Client: The target is the AgmX/PglI C-terminal domain-containing protein, from Bacteria, and the sequence here may be just one domain of it. The binder is a minibinder of 69 residues. Every structure and every binding outcome we discuss is a computer estimate, and none has been measured in the laboratory.
Target sequence: MNKLLLVVAFATSACAGGPKRDIRGEIGVKLASAQTPIQACFQNSLYTNRKLRGMYVMQMAVNADTGEFGEINLRRDEPQDPVLRFCVISVLAKLKLDKPPGKRVELESVPIKFDWSNP
Starting binder sequence: MTKEEKEYLANMAILKKIKEDMEKVYQEAKAEGGLSKRLDKYAKLNALYQEANEKLKKSIEKHPKTYKL

The predicted pose of the binder on its target:
């Protein structure tokens, strides 16, 4: 009796109404769109600092009401180049979800690896 | 040392000094809980860096024998 109601509720909640915005997927798309300009940051910094190596681990948040990426900090900064750091932060700070997520989303550990295999 | 070599070294020293100032601003911001409070100062220093770096790039293009070509 009660189990039949639960089954019906799940079946009817189906599926179609699902929803569900994939907020983390949208964030992933925006971060992926940043790869090319972040690589450009690295190439420009190599011009004056040929010893660049290592990676960043970024910490940031997406604003609940605007969808803007912000609160950007580096948990790990292996290159220790302030111009590269500013460039990467600037690229990330311009990112914005197409629709606000409705709830603040924390990104505690976003690795950024630079492509050292450039010709 | 040629005039072009002296100019190159002077420009590199300017870029190095600006990077040192940017690093100080970053470390101060980090101690205060994040870069957001000092981003304007950091951005101003980066703009000075980019301006000086553009002068260096143009000097290299005018005198390619001096640098790498």
């Amino acid at each position: 009796m009660n189990k039949l109601l639960l089954v019906v509720a799940f079946a009817t909640s189906a599926c179609a109404g699902g929803p569900k915005r994939d907020i983390r997927g949208e964030i992933g798309v925006k971060l992926a769109s940043a790869q090319t300009p972040i690589q450009a940051c690295f190439q420009n910094s190599l011009y004056t600092n040929r010893k660049l190596r290592g990676m960043y681990v970024m910490q940031m948040a997406v604003n609940a009401d605007t969808g803007e990426f912000g609160e950007i900090n580096l948990r790990r900064d292996e290159p220790q180049d302030p111009v590269l750091r500013f460039c990467v932060i600037s690229v990330l700070a311009k990112l914005k979800l197409d629709k606000p997520p409705g709830k603040r989303v924390e990104l505690e550990s976003v690795p950024i690896k630079f492509d050292w295999s450039n010709p | 040392m040629t005039k072009e070599e002296k100019e190159y070294l002077a420009n590199m020293a300017i870029l190095k000094k600006i990077k040192e100032d940017m690093e100080k601003v970053y470390q101060e911001a980090k101690a205060e809980g994040g870069l957001s409070k000092r981003l304007d100062k950091y951005a101003k220093l980066n703009a000075l860096y980019q301006e000086a770096n553009e002068k260096l790039k143009k000097s290299i293009e005018k005198h390619p024998k001096t640098y790498k070509l």
How does the starting design sit on the target?

Consultant: In the predicted complex, two binder helices do most of the work. From helix 1, Lys19 forms a salt bridge with the target's Asp81 and lies against target residues Pro82 and Val83, where Met22 joins it. Glu23 forms a salt bridge with the target's Arg85, and Tyr26 rests on that same arginine. From helix 2, Tyr42 hydrogen-bonds to Arg85 and to the backbone of Pro82 while packing on Pro82 and Phe86. Leu39, Ala43 and Asn46 also meet Phe86, and Leu35 reaches Ile89. Further along, Tyr49 hydrogen-bonds to the target's Thr48 and covers Val83, and Lys57 lies on Tyr47. This design is the first template.

Client: Start near the binder's C-terminus, in helix 3. Is the Lys68Glu mutant a weaker or stronger partner for the target?

Consultant: Apparently neither; the two are predicted to be about level, and the template stays as it is. Lys68 has no lasting contact with the target, and neither does Glu68. Swapping a positive charge for a negative one probably matters little where nothing on the target answers it.

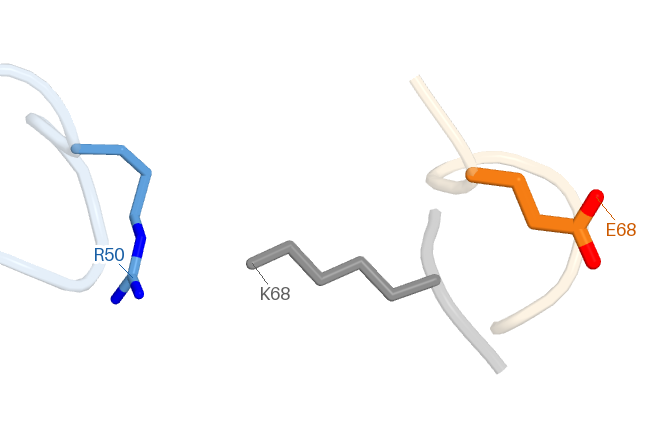
Close-up of Lys68Glu, with the old side chain in gray, the new one in orange and the target's Arg50 in blue. Dashes in these pictures mark polar contacts in a single prediction; the discussion ignores those that don't recur across predictions.

Client: Now helix 1. True or false: the Tyr26Glu mutant would outperform the template in binding the target?

Consultant: False; it is predicted to underperform by a wide margin, so Tyr26 stays. In the template, the tyrosine's ring packs on the target's Arg85. The mutant's predicted pose is too uncertain to show what Glu26 does instead. An acid could in principle attract an arginine, but the likely problem is that it has no aromatic ring to lay against it.

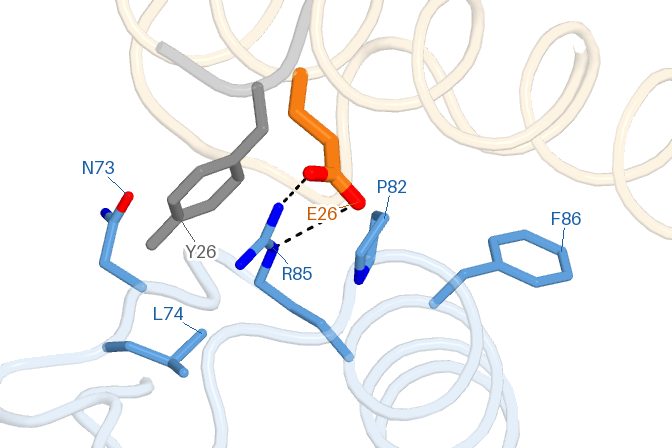
Close-up of Tyr26Glu with the target's Asn73, Leu74, Pro82, Arg85 and Phe86.

Client: In helix 2, what does Tyr42Phe do to the strength of the complex?

Consultant: It weakens it, according to the prediction, and the template keeps Tyr42. That residue packs on the target's Pro82 and Phe86 and hydrogen-bonds to Arg85 and to the backbone of Pro82. Phenylalanine keeps the ring but lacks the hydroxyl, so the loss of those hydrogen bonds is the probable cause. The mutant's own contacts can't be read with confidence.

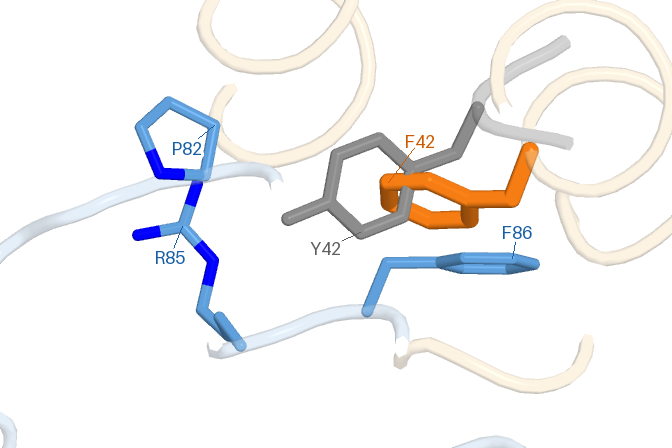
Close-up of Tyr42Phe with the target's Pro82, Arg85 and Phe86.

Client: Could I trouble you to assess whether Glu23Lys, in helix 1, turns this binder into a better or a worse binder?

Consultant: A worse binder, by prediction, and the mutation isn't kept. Glu23 forms a salt bridge with the target's Arg85. Lysine reverses the charge, presumably replacing attraction with repulsion, although the mutant's modelled placement is unreliable.

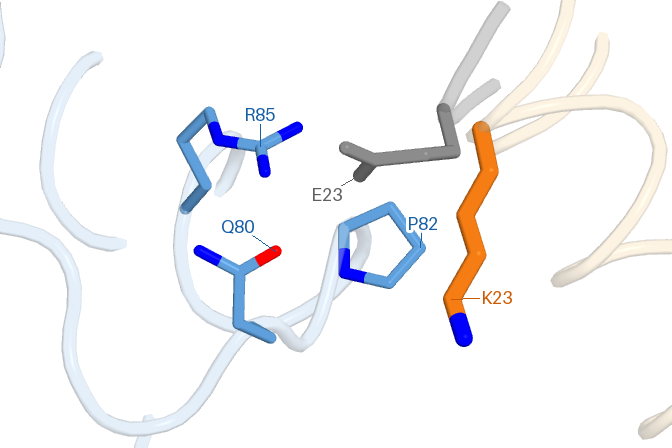
Close-up of Glu23Lys with the target's Gln80, Pro82 and Arg85.

Client: Take two mutations together, Tyr26Gln and Lys68Arg. Is the double mutant a weaker or stronger partner for the target?

Consultant: Weaker, it appears from the prediction, so neither mutation enters the template. Tyr26 gives up its packing on the target's Arg85, and glutamine is polar but has no ring. Lys68 had no lasting contact to lose. That makes position 26 the natural suspect, but this mutant doesn't separate the two changes, and its pose is not dependable.

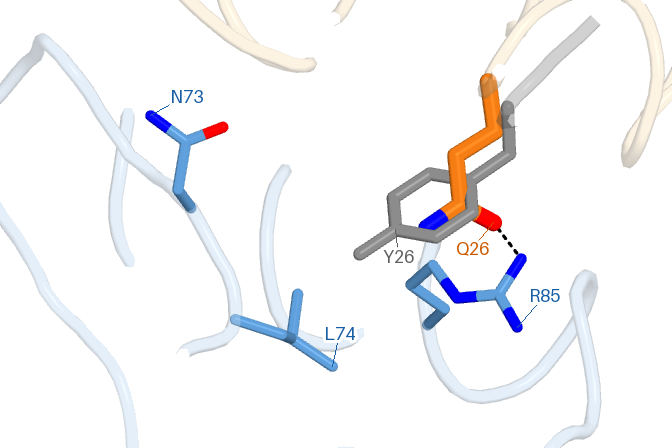
Close-up of Tyr26Gln with the target's Asn73, Leu74 and Arg85.

Client: Near the end of helix 2, true or false: the Ile60Val mutant would outperform the template in binding the target?

Consultant: False; the two are predicted to tie, and Ile60 remains. It has no steady contact with the target, while Val60 just grazes the target's Tyr47. Elsewhere, the binder's Leu35 loses its packing on Ile89. Valine is only slightly smaller than isoleucine and equally nonpolar, so a small effect is unsurprising.

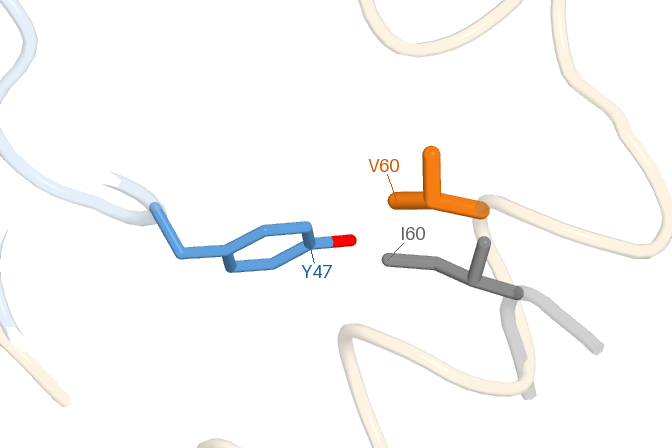
Close-up of Ile60Val with the target's Tyr47.

Client: What does Lys57Gln, also in helix 2, do to the strength of the complex?

Consultant: Nothing notable is predicted, and the template is unchanged. Lys57 lies along the target's Tyr47, and Gln57 does the same. The positive charge seems unnecessary for that contact, which either long side chain can make.

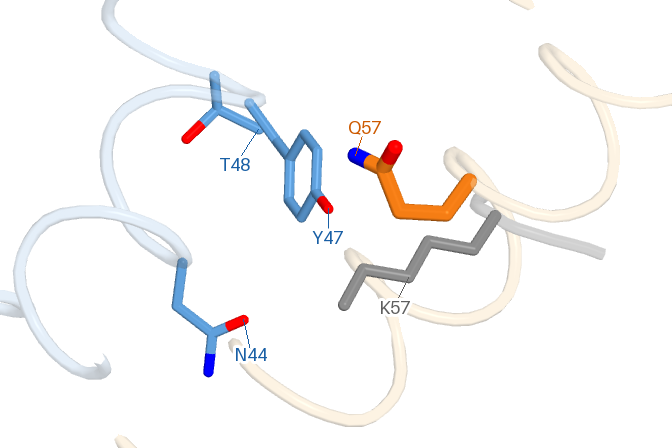
Close-up of Lys57Gln with the target's Asn44, Tyr47 and Thr48.

Client: Back to helix 1. Could I trouble you to assess whether Tyr26Asn turns this binder into a better or a worse binder?

Consultant: A worse binder, the model predicts, so the tyrosine stays. Asparagine is small, polar and ringless, and it probably can't replace the broad surface that Tyr26 lays on the target's Arg85. Its new contacts are not resolved with confidence.

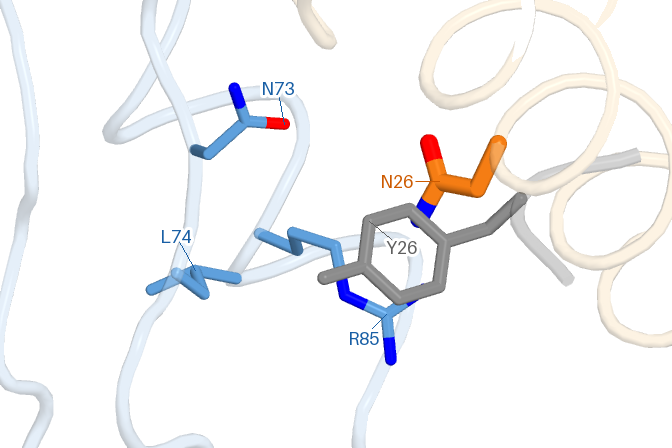
Close-up of Tyr26Asn with the target's Asn73, Leu74 and Arg85.

Client: Next, a pair: Tyr26Asp in helix 1 with Leu39Val in helix 2. Is this mutant a weaker or stronger partner for the target?

Consultant: Weaker, it appears, again as a prediction, and the template carries neither change. Tyr26 packs on the target's Arg85 and Leu39 on its Phe86, so both mutations touch working contacts. Losing the aromatic ring and trimming the leucine could each contribute. The pair alone can't divide the blame, and the pose is too uncertain to help.

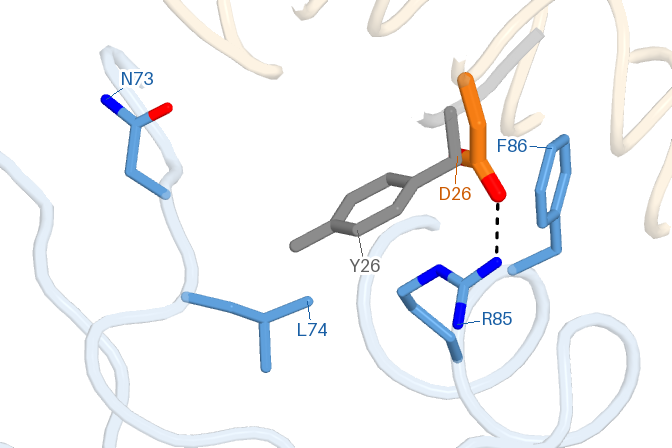
Close-up of Tyr26Asp with the target's Asn73, Leu74, Arg85 and Phe86.

Client: Then take one of them alone. True or false: the Tyr26Asp mutant would outperform the template in binding the target?

Consultant: False; it is expected to underperform, and Tyr26 is retained. So the aspartate is harmful by itself, while the effect of Leu39Val remains unknown. As with glutamate, a negative charge near the target's Arg85 doesn't appear to make up for the missing ring, though no reliable pose shows where Asp26 goes.

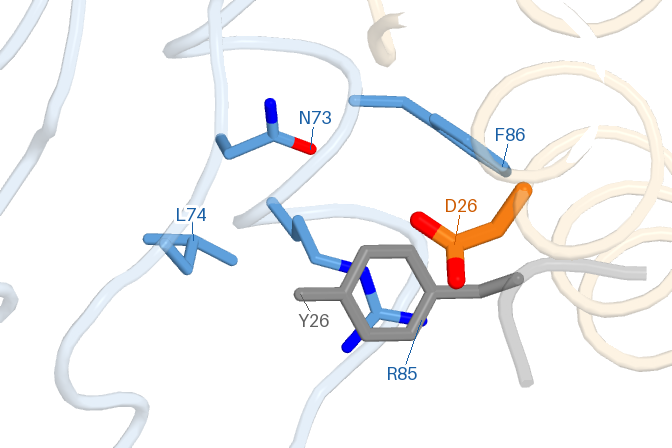
Close-up of Tyr26Asp, as a single mutation, with the target's Asn73, Leu74, Arg85 and Phe86.

Client: In helix 2, what does Tyr49Phe do to the strength of the complex?

Consultant: It strengthens it, by prediction, and Phe49 joins the template. Tyr49 hydrogen-bonds to the target's Thr48 and packs on Val83. Phe49 gives up that hydrogen bond but packs on both residues. A fully nonpolar ring probably suits this spot better than one carrying a hydroxyl. The binder's Gln50 also gains a hydrogen bond to the target's Asn44, which may help.

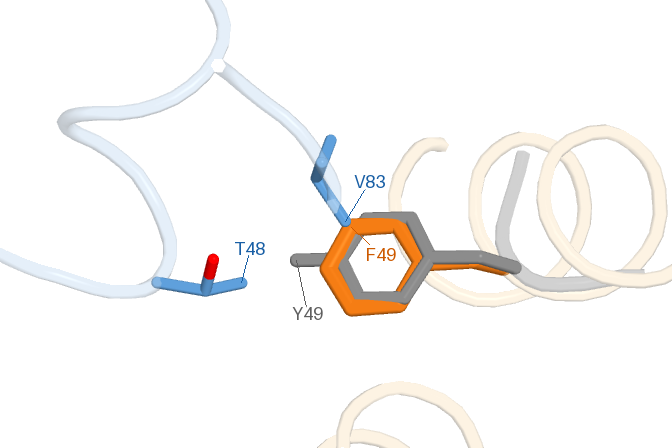
Close-up of Tyr49Phe with the target's Thr48 and Val83.

Client: With Phe49 in place, could I trouble you to assess whether Glu23Ala turns this binder into a better or a worse binder?

Consultant: A worse binder, by prediction, so Glu23 stays in the template. Its salt bridge with the target's Arg85 disappears, and Ala23 makes only slight contact with Arg85 and Pro82. Alanine is small and uncharged, so it can't answer the arginine. The binder's Tyr67 gains packing on the target's Arg50, but apparently not enough to compensate.

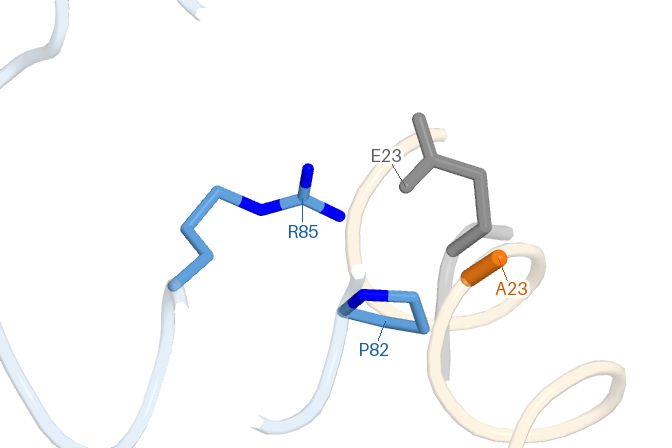
Close-up of Glu23Ala with the target's Pro82 and Arg85.

Client: Earlier in helix 1, is the Leu15Asp mutant a weaker or stronger partner for the target?

Consultant: Weaker, it appears, and the predicted drop is large; the template keeps Leu15. The leucine only lightly meets the target's Thr48, so that contact alone doesn't account for such a loss. Putting a charge in place of a greasy side chain is a plausible part of the cause, but the mutant's pose is too uncertain to confirm it.

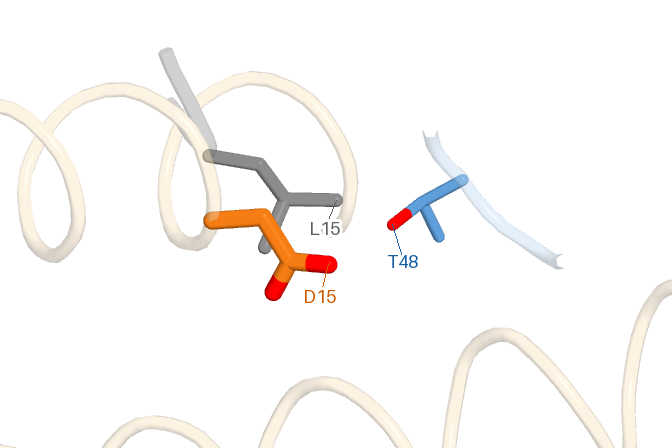
Close-up of Leu15Asp with the target's Thr48.

Client: Try lysine at position 23 again, now beside Phe49. True or false: the Glu23Lys mutant would outperform the template in binding the target?

Consultant: False; it is predicted to underperform here too, and Glu23 is kept. This time the pose is readable. Lys23 packs on the target's Pro82, but the salt bridge with Arg85 is gone. The binder's Asn53 gains hydrogen bonds to Asn44, both side chain and backbone, and Tyr67 packs on the target's Tyr47. Those gains evidently don't offset the loss, and two positive charges near each other are a likely reason.

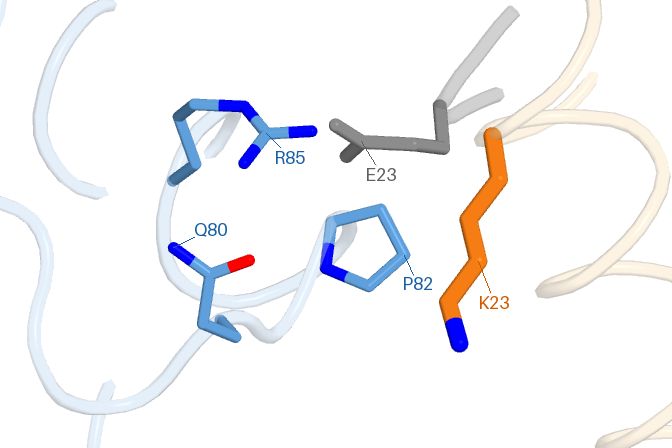
Close-up of Glu23Lys, in the template with Phe49, with the target's Gln80, Pro82 and Arg85.

Client: Near the end of helix 1, what does Lys30Met do to the strength of the complex?

Consultant: It strengthens it greatly, according to the prediction, and Met30 joins Phe49 in the template. Yet neither Lys30 nor Met30 has a lasting contact with the target. The gains lie elsewhere: the binder's Glu23 now also packs on the target's Pro82, Asn53 hydrogen-bonds to Asn44, and Leu56 packs on Tyr47. How a change at position 30 would bring these about, the contacts don't say.

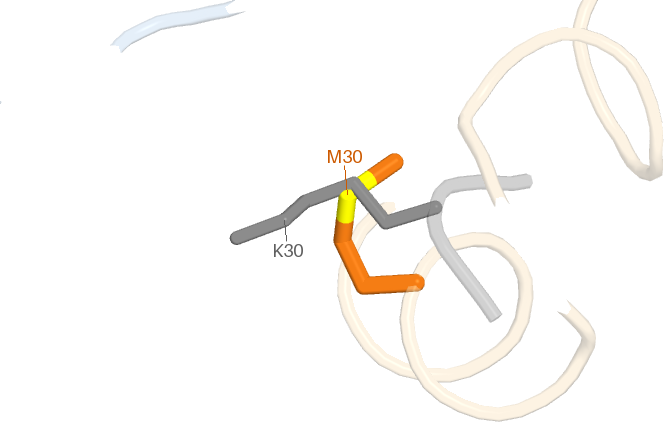
Close-up of Lys30Met, with no target residue close enough to be drawn.

Client: In helix 2, could I trouble you to assess whether Asn53Ser turns this binder into a better or a worse binder?

Consultant: A worse binder, it is predicted, so Asn53 stays. Its hydrogen bond to the target's Asn44 is lost, and Ser53 merely brushes Thr48. Serine is polar but shorter, which probably leaves it unable to reach the same partner. Other binder contacts go too: Met12 and Lys19 both let go of Thr48, and Glu23 no longer packs on Pro82.

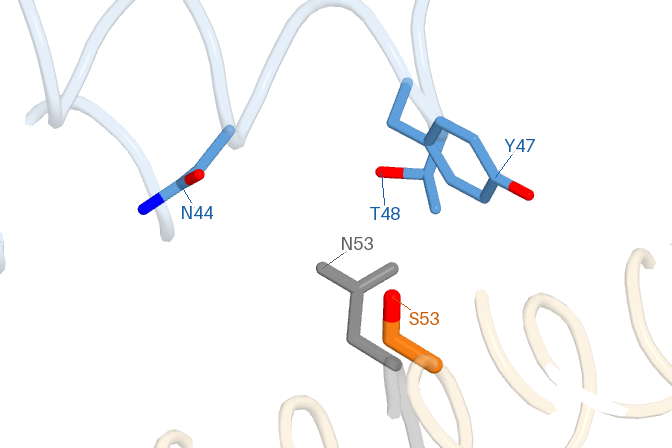
Close-up of Asn53Ser with the target's Asn44, Tyr47 and Thr48.

Client: Also in helix 2, is the Asn46Leu mutant a weaker or stronger partner for the target?

Consultant: Weaker, it appears, and by a large predicted margin; the template keeps Asn46. Asn46 packs on the target's Phe86, where a nonpolar leucine might seem welcome. The known contacts don't explain the loss, and the mutant has no trustworthy pose to consult.

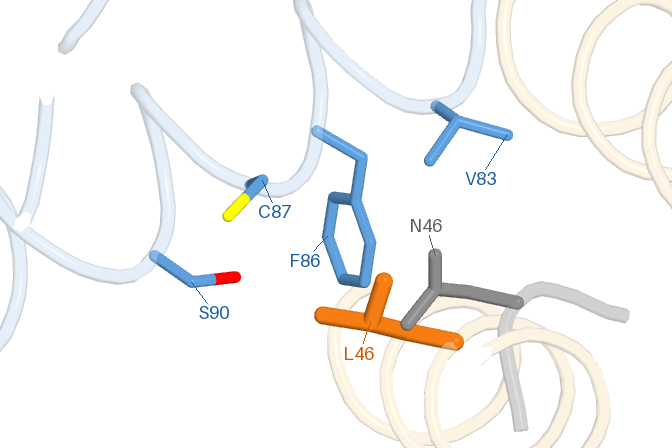
Close-up of Asn46Leu with the target's Val83, Phe86, Cys87 and Ser90.

Client: Now two tyrosines at once, Leu15Tyr in helix 1 and Lys57Tyr in helix 2. True or false: this mutant would outperform the template in binding the target?

Consultant: False; it is predicted to fall far short, and both original residues stay. In the current template, Leu15 packs on the target's Thr48, while Lys57 packs on Tyr47 and hydrogen-bonds to Asn44. Two bulky rings may not fit where these side chains sit. Which mutation does more harm is unresolved, and the pose gives no firm answer.

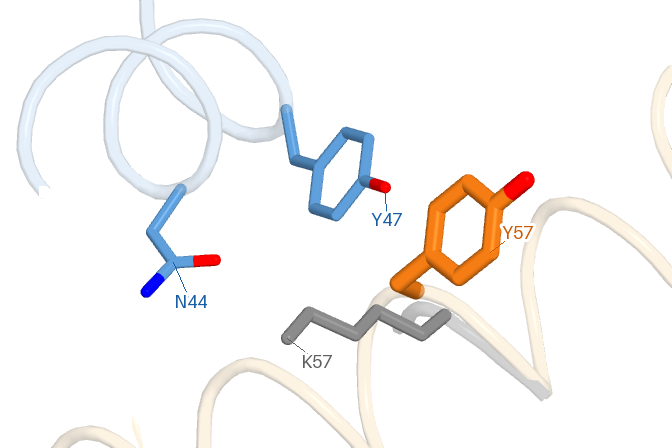
Close-up of Lys57Tyr with the target's Asn44 and Tyr47.

Client: One more pair in helix 1: Lys16Gln with Glu20Ala. What do they do together to the strength of the complex?

Consultant: Together they strengthen it, by prediction, and both enter the template. Lys16 had no steady contact, whereas the side chain of Gln16 hydrogen-bonds to the backbone of the target's Thr48. Position 20 has no lasting contact before or after. The backbone of the binder's Leu69 also gains a hydrogen bond to the target's Arg50. Gln16's new bond is a reasonable explanation, but the pair was not split, so Ala20 may contribute as well.

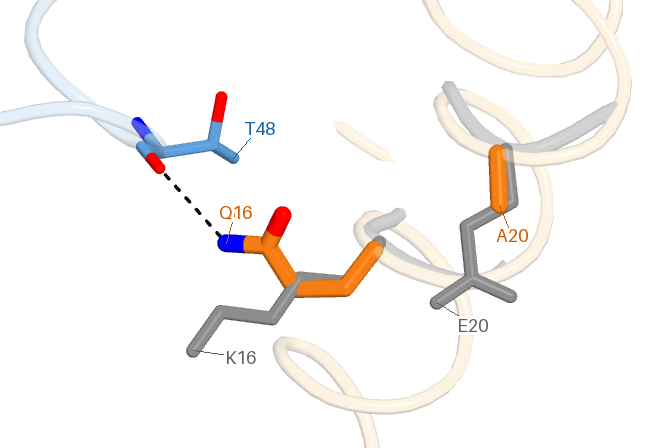
Close-up of Lys16Gln and Glu20Ala with the target's Thr48.

Client: Which design stands as the overall best, then?

Consultant: The current template, with Gln16, Ala20, Met30 and Phe49. It is predicted to be a far stronger binder than the starting design, and its modelled interface is confident.
Final binder sequence: MTKEEKEYLANMAILQKIKADMEKVYQEAMAEGGLSKRLDKYAKLNALFQEANEKLKKSIEKHPKTYKL

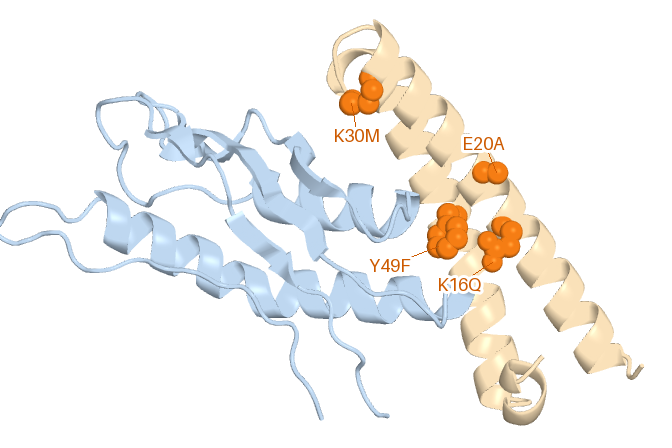
The whole final complex, with the target in pale blue, the binder in pale orange and the side chains that differ from the start as orange spheres.

Client: What does this target want from a binder?

Consultant: The predictions favor treating the target's Arg85 as a main anchor. They favor an acid at binder position 23, since alanine and lysine both lose there, and an aromatic ring at 26, where glutamate, aspartate and asparagine each fail alone and glutamine fails alongside another change. At 42 they favor tyrosine, which offers both a ring for Pro82 and Phe86 and a hydroxyl for hydrogen bonding.

Around Thr48 and Val83, the preference is for a nonpolar ring at 49. So the same loss of a hydroxyl hurts at 42 and helps at 49: what matters is what each hydroxyl meets. Position 15 should stay nonpolar rather than take an acid; tyrosine there is doubtful, having been tried only with Lys57Tyr. Asparagine suits 53, where it reaches the target's Asn44, and also 46, though the reason leucine fails at 46 is unclear. At 57, a long, flexible side chain such as lysine or glutamine seems sufficient beside Tyr47.

Lys19 and Met22 appear well matched to Asp81, Pro82 and Val83, but neither has been varied. Away from direct contact, Met30 is favored without a clear explanation, and Gln16 with Ala20 is favored only as a pair. The things to avoid are removing the charge at 23, removing the ring at 26, and assuming that a greasier side chain always helps.